# Reshaping an antibody against a Bdellovibrio cupredoxin-like protein

The target, an EfeO-type cupredoxin-like domain-containing protein from an unclassified Bdellovibrio: MKKIFIALVAILNLQIAYAKDKPQTISLSVTENGFEPSEIKVKPGTHVILKVTRKTDQTCATEIQIKEKKIKQKLDKDKVATVDIGTLQKGDIRFACGMDMISGHIIAE

The starting antibody Fv: VH: QVQLVQSGAEVKKPGASVKVSCKASGYTFTDHGMHWVRQAPGQGLEYMGWINTKAGAANYAQKFQGRVTMTRDTSISTVYMEVRRLRSDDTAVYYCATSVNDDFVWGQGTLVTVSS VL: DIVMTQSPSSLSASVGDRVTITCRASQNIHNDVHWYQHEPGKAPKLLIYAASNLAGGVTSRFSGSGSGTDFTLTISTLQPEDFATYYCLQVLRFPLTFGGGTKVDIK

Structure prediction before any mutation:
């Protein structure tokens, strides 16, 4: 009974550790108003993946760029674009349309 | 060298329409959208809207919704901006603008005068 | 729409003066502000992007600061070529919105 209990706790701890290391996937939409949501909060050390769907042609956000990460990626209408941000340190990571006219923020705090 | 060249000045009567052209050169036209901004005499800069040059779809500030139409012709790398049902307060210099390689490039401006 | 309230609407200054222009956003816009210089008869010129970054080819006499709702453009030592009208522009959400402008005149 004592050995089975220790094994269950060890299995649970591995599942918790695996979940903490798993990238956090965040869904983003582009509408006529801009990126929705335009503010994303995560903890420092989080590996962030954005899944971005442009829902309209009425936008300057036919590309997403993240200058700090040297990312520039096309956003085809109604298709999910996967953008791997990487592991974030404490701070504010700005993302914007390809023309730097509308924007959003990933805040690691 | 990235360049935006706009059509010449226009004089119109109230109720008429005006169509201003903006010809782009020095970059891949369909990779970058086009903004339109105007300035009335003695007034500040006013944002009008934006066109996706690849898709041809546009988004307008609410003040201009229903009166302004933006189009493009990809074969000649040109954007058009039309204002219908002109009023005297539409008198302004109209600018096209785009961002290429993190440089902001503006057209030279087009004066549209609306007078009776 | 996000309102950008710019002040002052005009100012008079001498060559060599330090000039400070402010914008206040009607909501939190993080650092999503650009600053433009505009001279009559010329196209607008980008000076500062994302609140504090100097645009390419722009003299370091210009600087920007602020975040959230309050933003400042500073000209450290005013030169004759700096007499123009200055605008802030919010770039968080469509439609983009300009401040009302600040005309800087020679005293």
């Amino acid at each position: 009974m004592k050995k089975i209990f220790i094994a269950l706790v060890a299995i649970l701890n591995l599942q918790i550790a695996y979940a903490k290391d798993k990238p956090q996937t965040i869904s983003l939409s582009v509408t006529e108003n801009g990126f929705e949501p335009s503010e994303i909060k995560v903890k420092p050390g989080t590996h962030v993946i954005l899944k971005v769907t442009r829902k309209t042609d009425q936008t300057c956000a036919t590309e997403i760029q993240i200058k700090e990460k040297k990312i520039k990626q096309k956003l085809d209408k109604d298709k999910v674009a996967t953008v791997d941000i990487g592991t974030l340190q404490k701070g504010d990571i700005r993302f914007a349309c390809g023309m730097d006219m509308i924007s959003g923020h990933i805040i690691a705090e | 060298q990235v360049q935006l060249v706009q059509s010449g000045a226009e004089v119109k009567k109230p109720g008429a329409s005006v169509k201003v052209s903006c010809k782009a050169s020095g970059y891949t036209f369909t990779d970058h959208g086009m903004h339109w901004v105007r300035q009335a005499p003695g007034q500040g800069l006013e944002y009008m809207g934006w066109i996706n040059t690849k898709a041809g779809a546009a988004n307008y500030a609410q003040k201009f919704q229903g009166r302004v139409t933006m189009t493009r012709d990809t074969s000649i790398s040109t954007v058009y901006m039309e204002v219908r049902r002109l009023r005297s307060d539409d008198t302004a210099v109209y600018y096209c603008a785009t961002s290429v390689n993190d440089d902001f490039v503006w057209g030279q401006g087009t004066l549209v005068t609306v007078s009776s | 729409d996000i309102v950008m309230t710019q002040s002052p609407s005009s100012l008079s200054a001498s060559v060599g003066d330090r000039v400070t222009i402010t914008c206040r956003a009607s909501q939190n816009i993080h650092n999503d502000v650009h600053w433009y210089q505009h001279e009559p008869g010329k196209a607008p010129k980008l000076l500062i992007y994302a609140a504090s970054n100097l645009a390419g080819g722009v003299t370091s006499r210009f600087s920007g600061s602020g975040s959230g709702t309050d933003f400042t453009l500073t000209i450290s030592t005013l030169q004759p070529e700096d007499f123009a009208t200055y605008y802030c522009l919010q770039v968080l959400r469509f439609p983009l919105t300009f401040g009302g402008g600040t005309k800087v005149d020679i005293k």

Antibody residues are marked HC for heavy chain or LC for light chain, and unmarked residues are the target's. Numbering runs sequentially along each chain.

Picture the site first. Both antibody chains gathered around a target loop bearing M99, D100 and M101. CDR-H2 lay against another loop, D57 to C60, while the light chain met strand residues including E39, R94, S103 and H105.

Every structure here was predicted, and every shift in binding was calculated, not measured. Each variant was compared with the working design, the best one up to that point.

## 1. HC S99L

We begin in CDR-H3, where HC S99 rested against M99. With leucine there, the variant ranked about the same and was set aside. The larger side chain also reached D100, to no evident benefit.

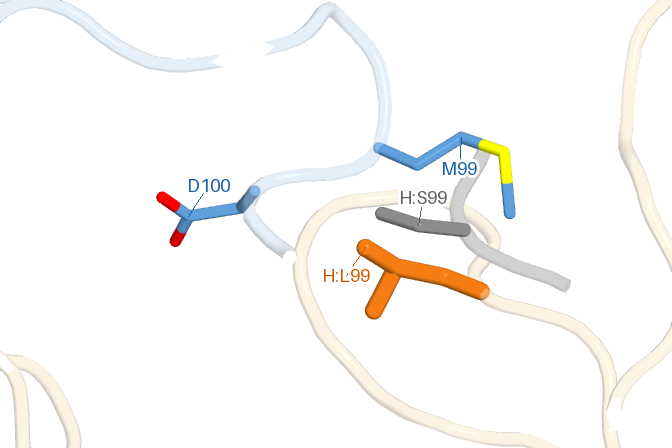
HC S99L beside M99 and D100, with the old side chain gray, the new one orange and target residues blue. Throughout, dashed lines are the polar contacts of just the one model drawn; only those that persist from model to model count as bonds in the text.

## 2. HC G33D + LC R93K

HC G33 grazed M99, while LC R93 touched N33 and formed a salt bridge with E36. The calculation disfavored this pair. The aspartate met C60, but the lysine dropped the bridge, and LC F94 lost its backbone hydrogen bond to N33. Either change could have been responsible.

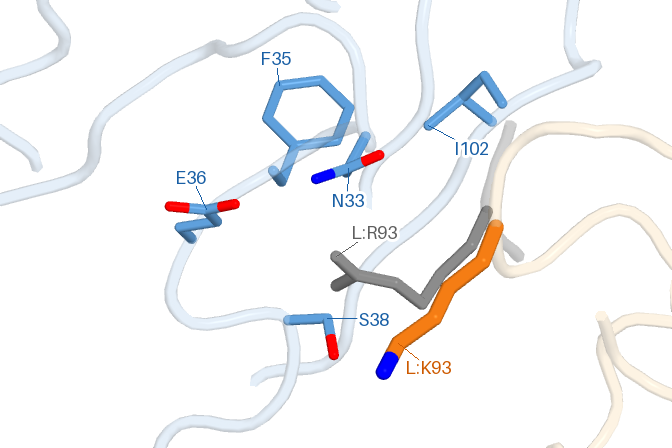
LC R93K with N33, E36 and I102.

## 3. HC T98Q

At the base of CDR-H3, HC T98 only brushed M99. Glutamine left the ranking essentially unchanged and was not kept. It found no consistent partner, suggesting a peripheral position.

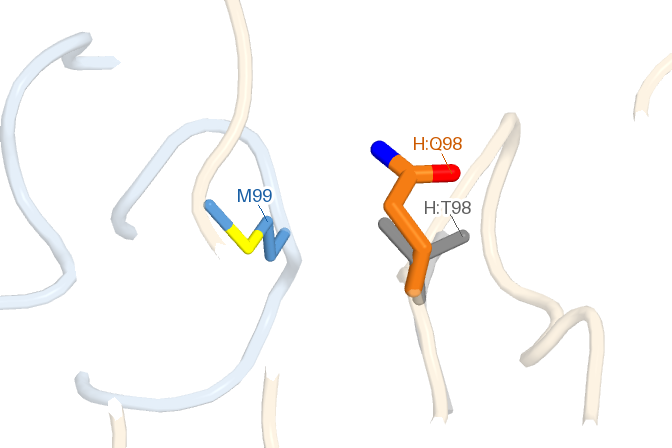
HC T98Q near M99.

## 4. LC D32Y

In CDR-L1, LC D32 paired its charge with R94 and hydrogen-bonded to S103 and H105. The tyrosine variant was expected to be a far weaker binder. Its placement on the target was too uncertain to read contacts from, but a bulky, neutral ring plausibly disrupted that polar network.

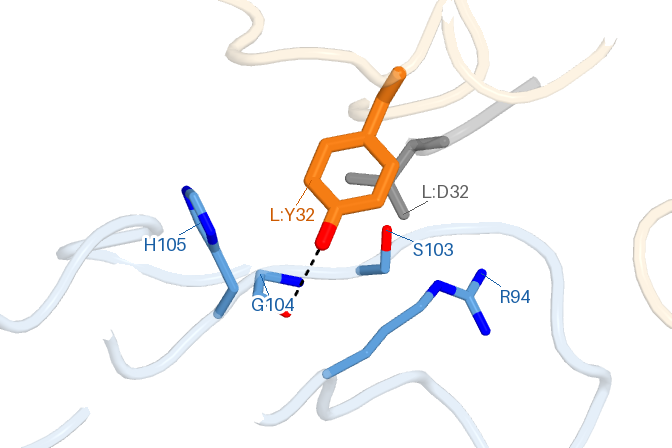
LC D32Y with R94, S103 and H105.

## 5. HC F104M + LC L96I

Now consider M101, which HC F104 and LC L96 contacted from the two CDR3 loops. Changing both ranked far better and gave a new working design. Methionine and isoleucine still touched M101, so the contacts alone did not explain the gain. Their shapes may have fitted it more comfortably, though neither change was tested alone.

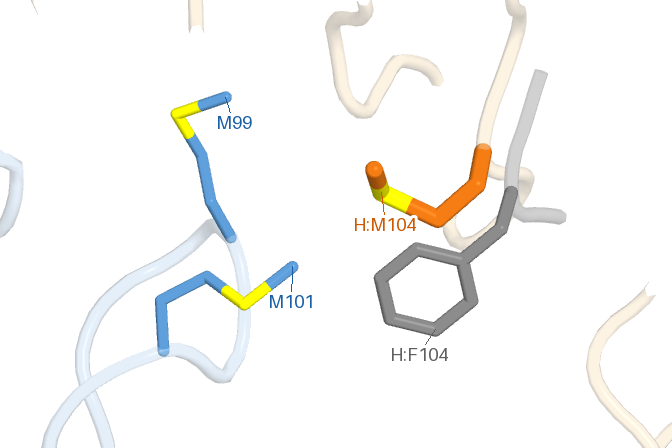
HC F104M beside M99 and M101.

## 6. HC N52Y

In the working design, HC N52 of CDR-H2 hydrogen-bonded to the backbone of D57. Tyrosine ranked worse. Its ring leaned on D57 and T62 without that bond, and CDR-L3 lost links to E36 and N33. The extra bulk may have shifted the whole antibody.

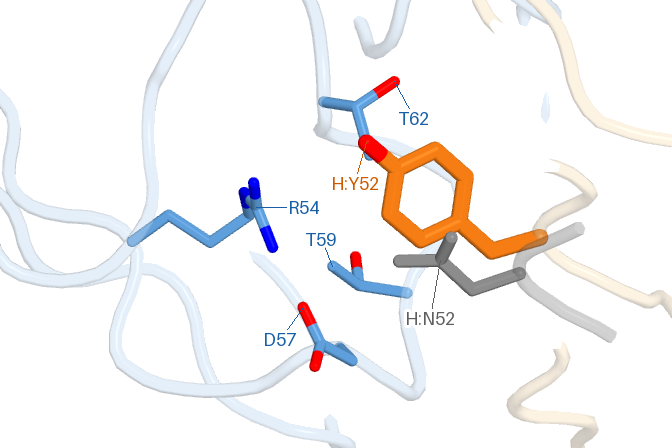
HC N52Y with D57, T59 and T62.

## 7. HC N52D

Suppose the asparagine bonded to D57 kept its size and took on a charge. The calculation strongly disfavored that variant. Aspartate merely skimmed T62, HC M104 left M101, and LC H34 lost its bond to the D100 backbone. Unlike asparagine, aspartate has no side-chain hydrogen-bond donor, and the acidic D57 may also have repelled it.

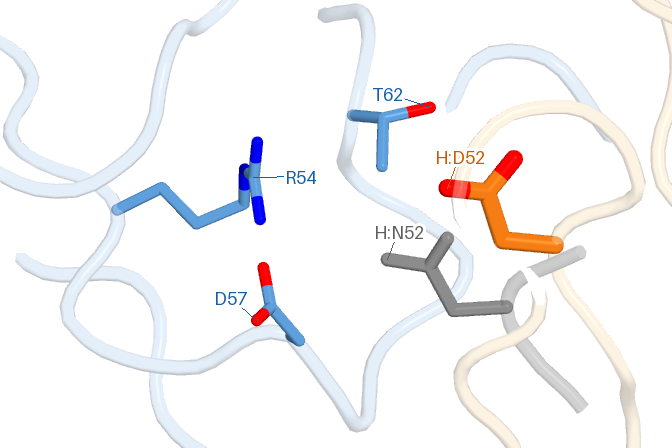
HC N52D with R54, D57 and T62.

## 8. HC H35F

HC H35, in CDR-H1, sat against both M99 and M101. With phenylalanine, the antibody was expected to be a stronger binder, and it became the working design. The ring kept both contacts, and HC Y47 and HC W50 joined in around M101, although HC M104 withdrew and LC R93 lost its salt bridge. A nonpolar ring probably suited the two greasy methionines better than histidine had.

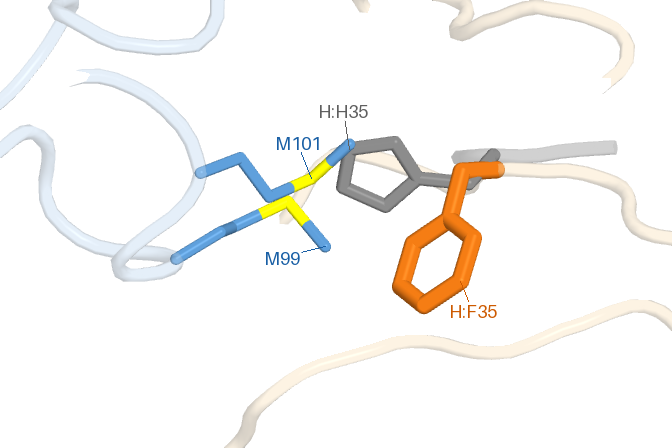
HC H35F beside M99 and M101.

## 9. LC L92T

LC L92, in CDR-L3, held S103 through a hydrogen bond between backbones. The calculation had no real preference for threonine, so leucine stayed. The bond survived, as one might expect of a contact that needs no side chain.

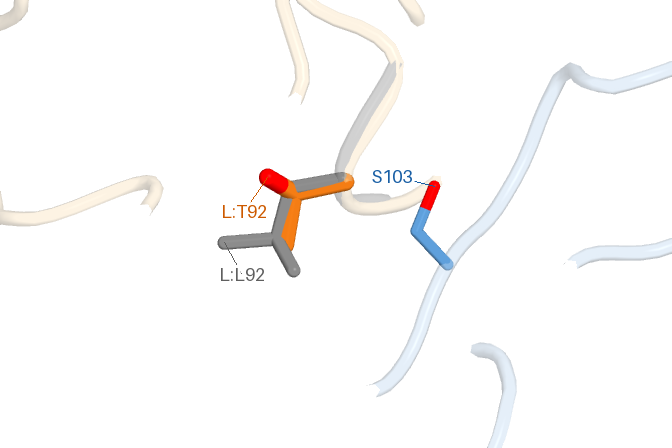
LC L92T next to S103.

## 10. HC D102E + LC V91W

HC D102 now formed a salt bridge with K72, while LC V91 touched M101 and bonded to S103 through its backbone. The double change ranked far worse. Glutamate switched to K67 and approached the like-charged D100. Tryptophan still touched M101 but traded the S103 bonds for one to I102. Repulsion, crowding or both could account for the drop.

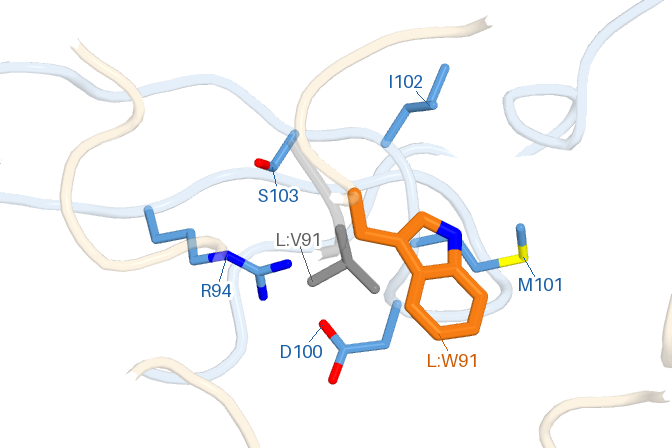
LC V91W with M101, I102 and S103.

## 11. HC F35H + LC F94Y

HC F35 lay against the two methionines, and LC F94 against C60, M101 and I102. This variant was expected to be a much weaker binder. Histidine kept both methionine contacts, and tyrosine hydrogen-bonded to the C60 backbone but left M101, as did HC Y47 and HC W50. Undoing variant 8 probably cost something, and the hydroxyl may have further disturbed this nonpolar cluster.

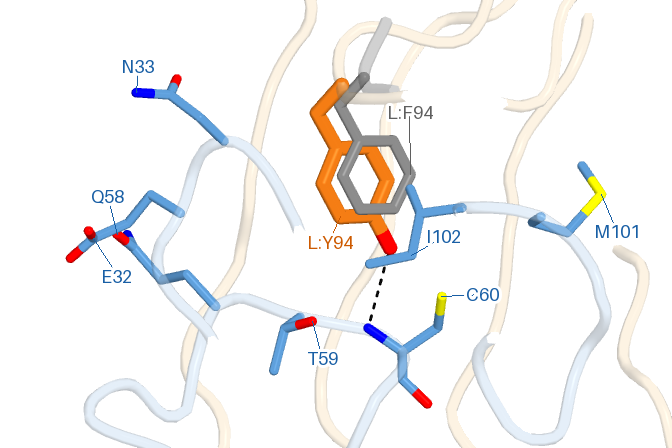
LC F94Y with T59, C60, M101 and I102.

## 12. HC N52F + HC S99N

Here the old residues were HC N52, bonded to the D57 backbone, and HC S99, touching M99. The pair was disfavored by the calculation. The new asparagine stayed on M99, while phenylalanine rested on D57 and T62 without the hydrogen bond. That loss echoed variants 6 and 7, making it a likely cause, though it was not isolated here.

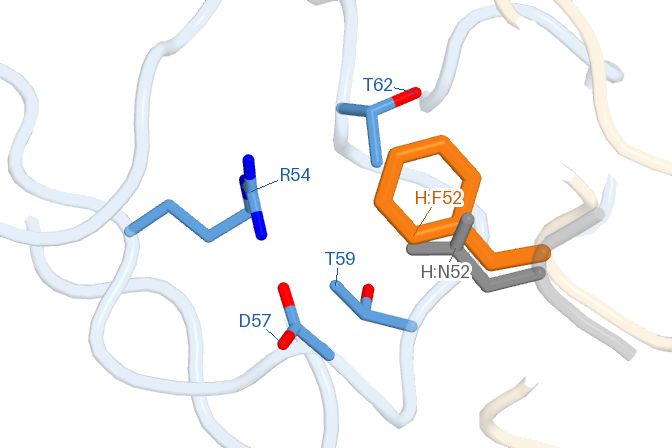
HC N52F with D57, T59 and T62.

## 13. HC F35Y + LC V91D

Both old residues bordered M101, with HC F35 also touching M99 and LC V91 bonding to S103. Their replacements together ranked worse. Tyrosine lost M99, and aspartate made only glancing contacts, without the S103 bonds. Added polarity beside the methionines was a plausible cost, although the blame could not be divided.

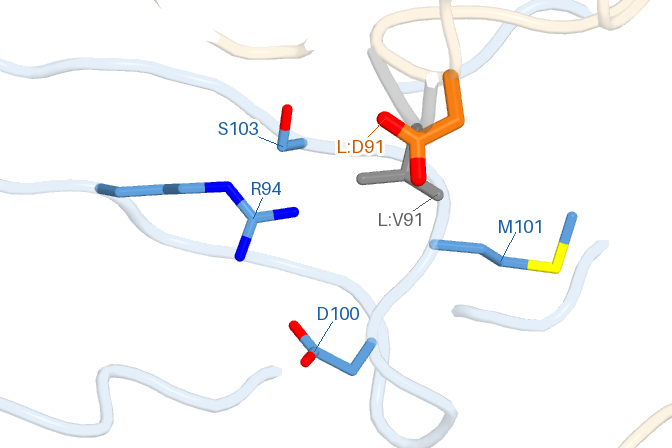
LC V91D with D100, M101 and S103.

## 14. LC I96P

LC I96, introduced in variant 5, sat against M101. Proline was favored by the calculation and entered the working design. It kept that contact, while LC L89 reached M101 and LC F94 met N33. HC Y47 and HC W50 lost touch with M101, so the packing was rearranged. Perhaps the rigid ring held CDR-L3 in a more suitable shape.

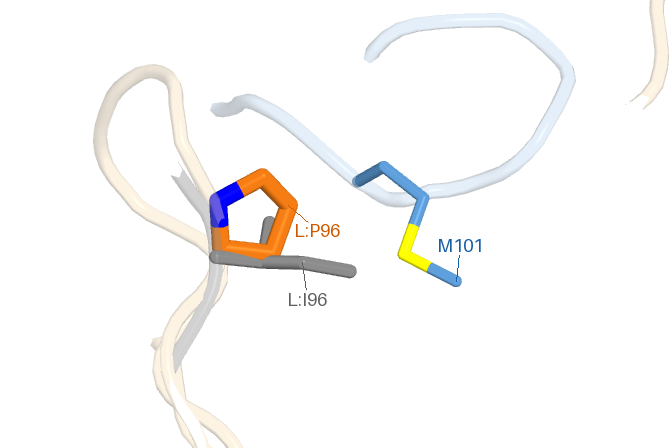
LC I96P beside M101.

## 15. LC H30Y

Over in CDR-L1, LC H30 hydrogen-bonded to E39 and lay against H105. Tyrosine ranked about level and was not adopted. It preserved those interactions and extended to I107, so either polar ring seemed adequate.

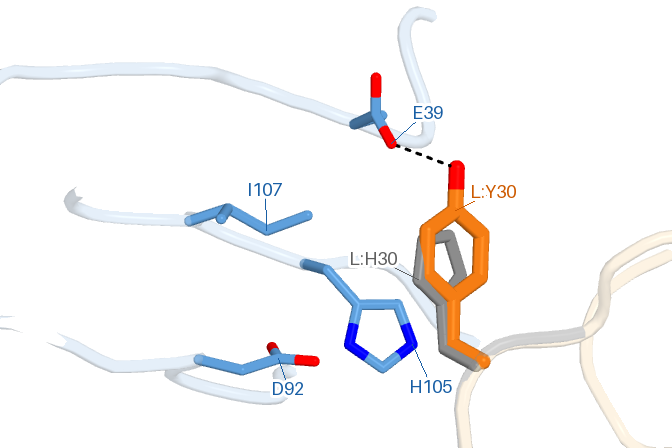
LC H30Y with E39, H105 and I107.

## 16. HC W50T + HC A57G

In CDR-H2, HC W50 spanned Q58, T59, C60 and M99, and HC A57 touched D57. Shrinking both made little difference to the ranking, and the working design stood. Threonine retained only C60, and glycine hardly reached the target. HC Y47 returned to M101, which may have compensated.

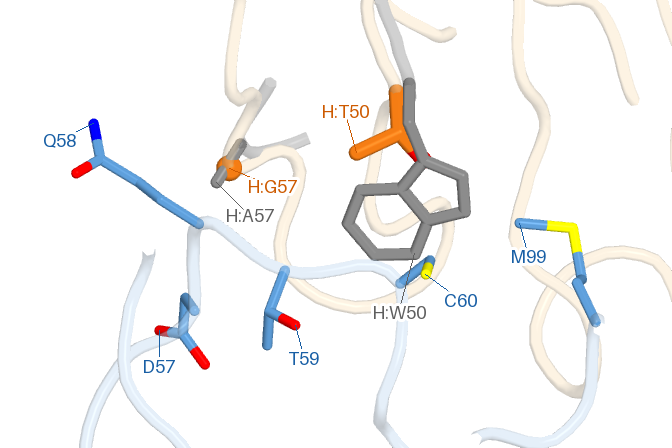
HC W50T + HC A57G with D57, Q58, T59, C60 and M99.

## 17. HC D102T

What about the salt bridge from HC D102 to K72? The threonine variant was expected to bind about as well, and aspartate was retained. Threonine made only faint contact with Q65 and K72, suggesting that the bridge contributed little.

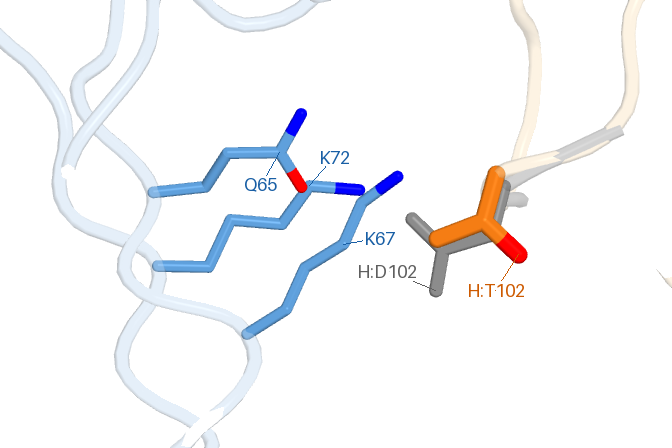
HC D102T with Q65, K67 and K72.

## What the predictions favored

The best design carried HC H35F + HC F104M + LC L96P, the proline arriving by way of isoleucine. It ranked far better than the start, and its interface was predicted with confidence.

Its sequence: VH: QVQLVQSGAEVKKPGASVKVSCKASGYTFTDHGMFWVRQAPGQGLEYMGWINTKAGAANYAQKFQGRVTMTRDTSISTVYMEVRRLRSDDTAVYYCATSVNDDMVWGQGTLVTVSS VL: DIVMTQSPSSLSASVGDRVTITCRASQNIHNDVHWYQHEPGKAPKLLIYAASNLAGGVTSRFSGSGSGTDFTLTISTLQPEDFATYYCLQVLRFPPTFGGGTKVDIK

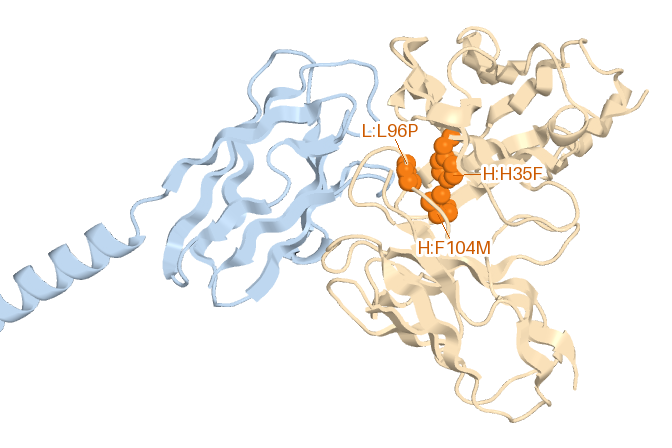
The whole final complex, with the target pale blue, the antibody pale orange and side chains that differ from the start as orange spheres.

So what did this target want? Above all, the predictions favored nonpolar surroundings for M99 and M101. Every gain involved that patch, ending with phenylalanine at HC 35, methionine at HC 104 and proline at LC 96. Fit seemed to matter more than added contact.

Around the patch, they favored keeping a small acid at LC 32, facing R94, S103 and H105, and an asparagine at HC 52, bonded to the D57 backbone. LC V91, with its backbone bonds to S103, also looked worth preserving, as did LC R93 and LC F94, though these were changed only in pairs. LC 30, LC 92 and HC 50, 57, 98, 99 and 102 each tolerated a substitution.

The things to avoid, by these predictions, were a bulky ring in place of LC D32, a ring or an acid at HC 52, and probably extra bulk at LC 91 or added polarity around M101.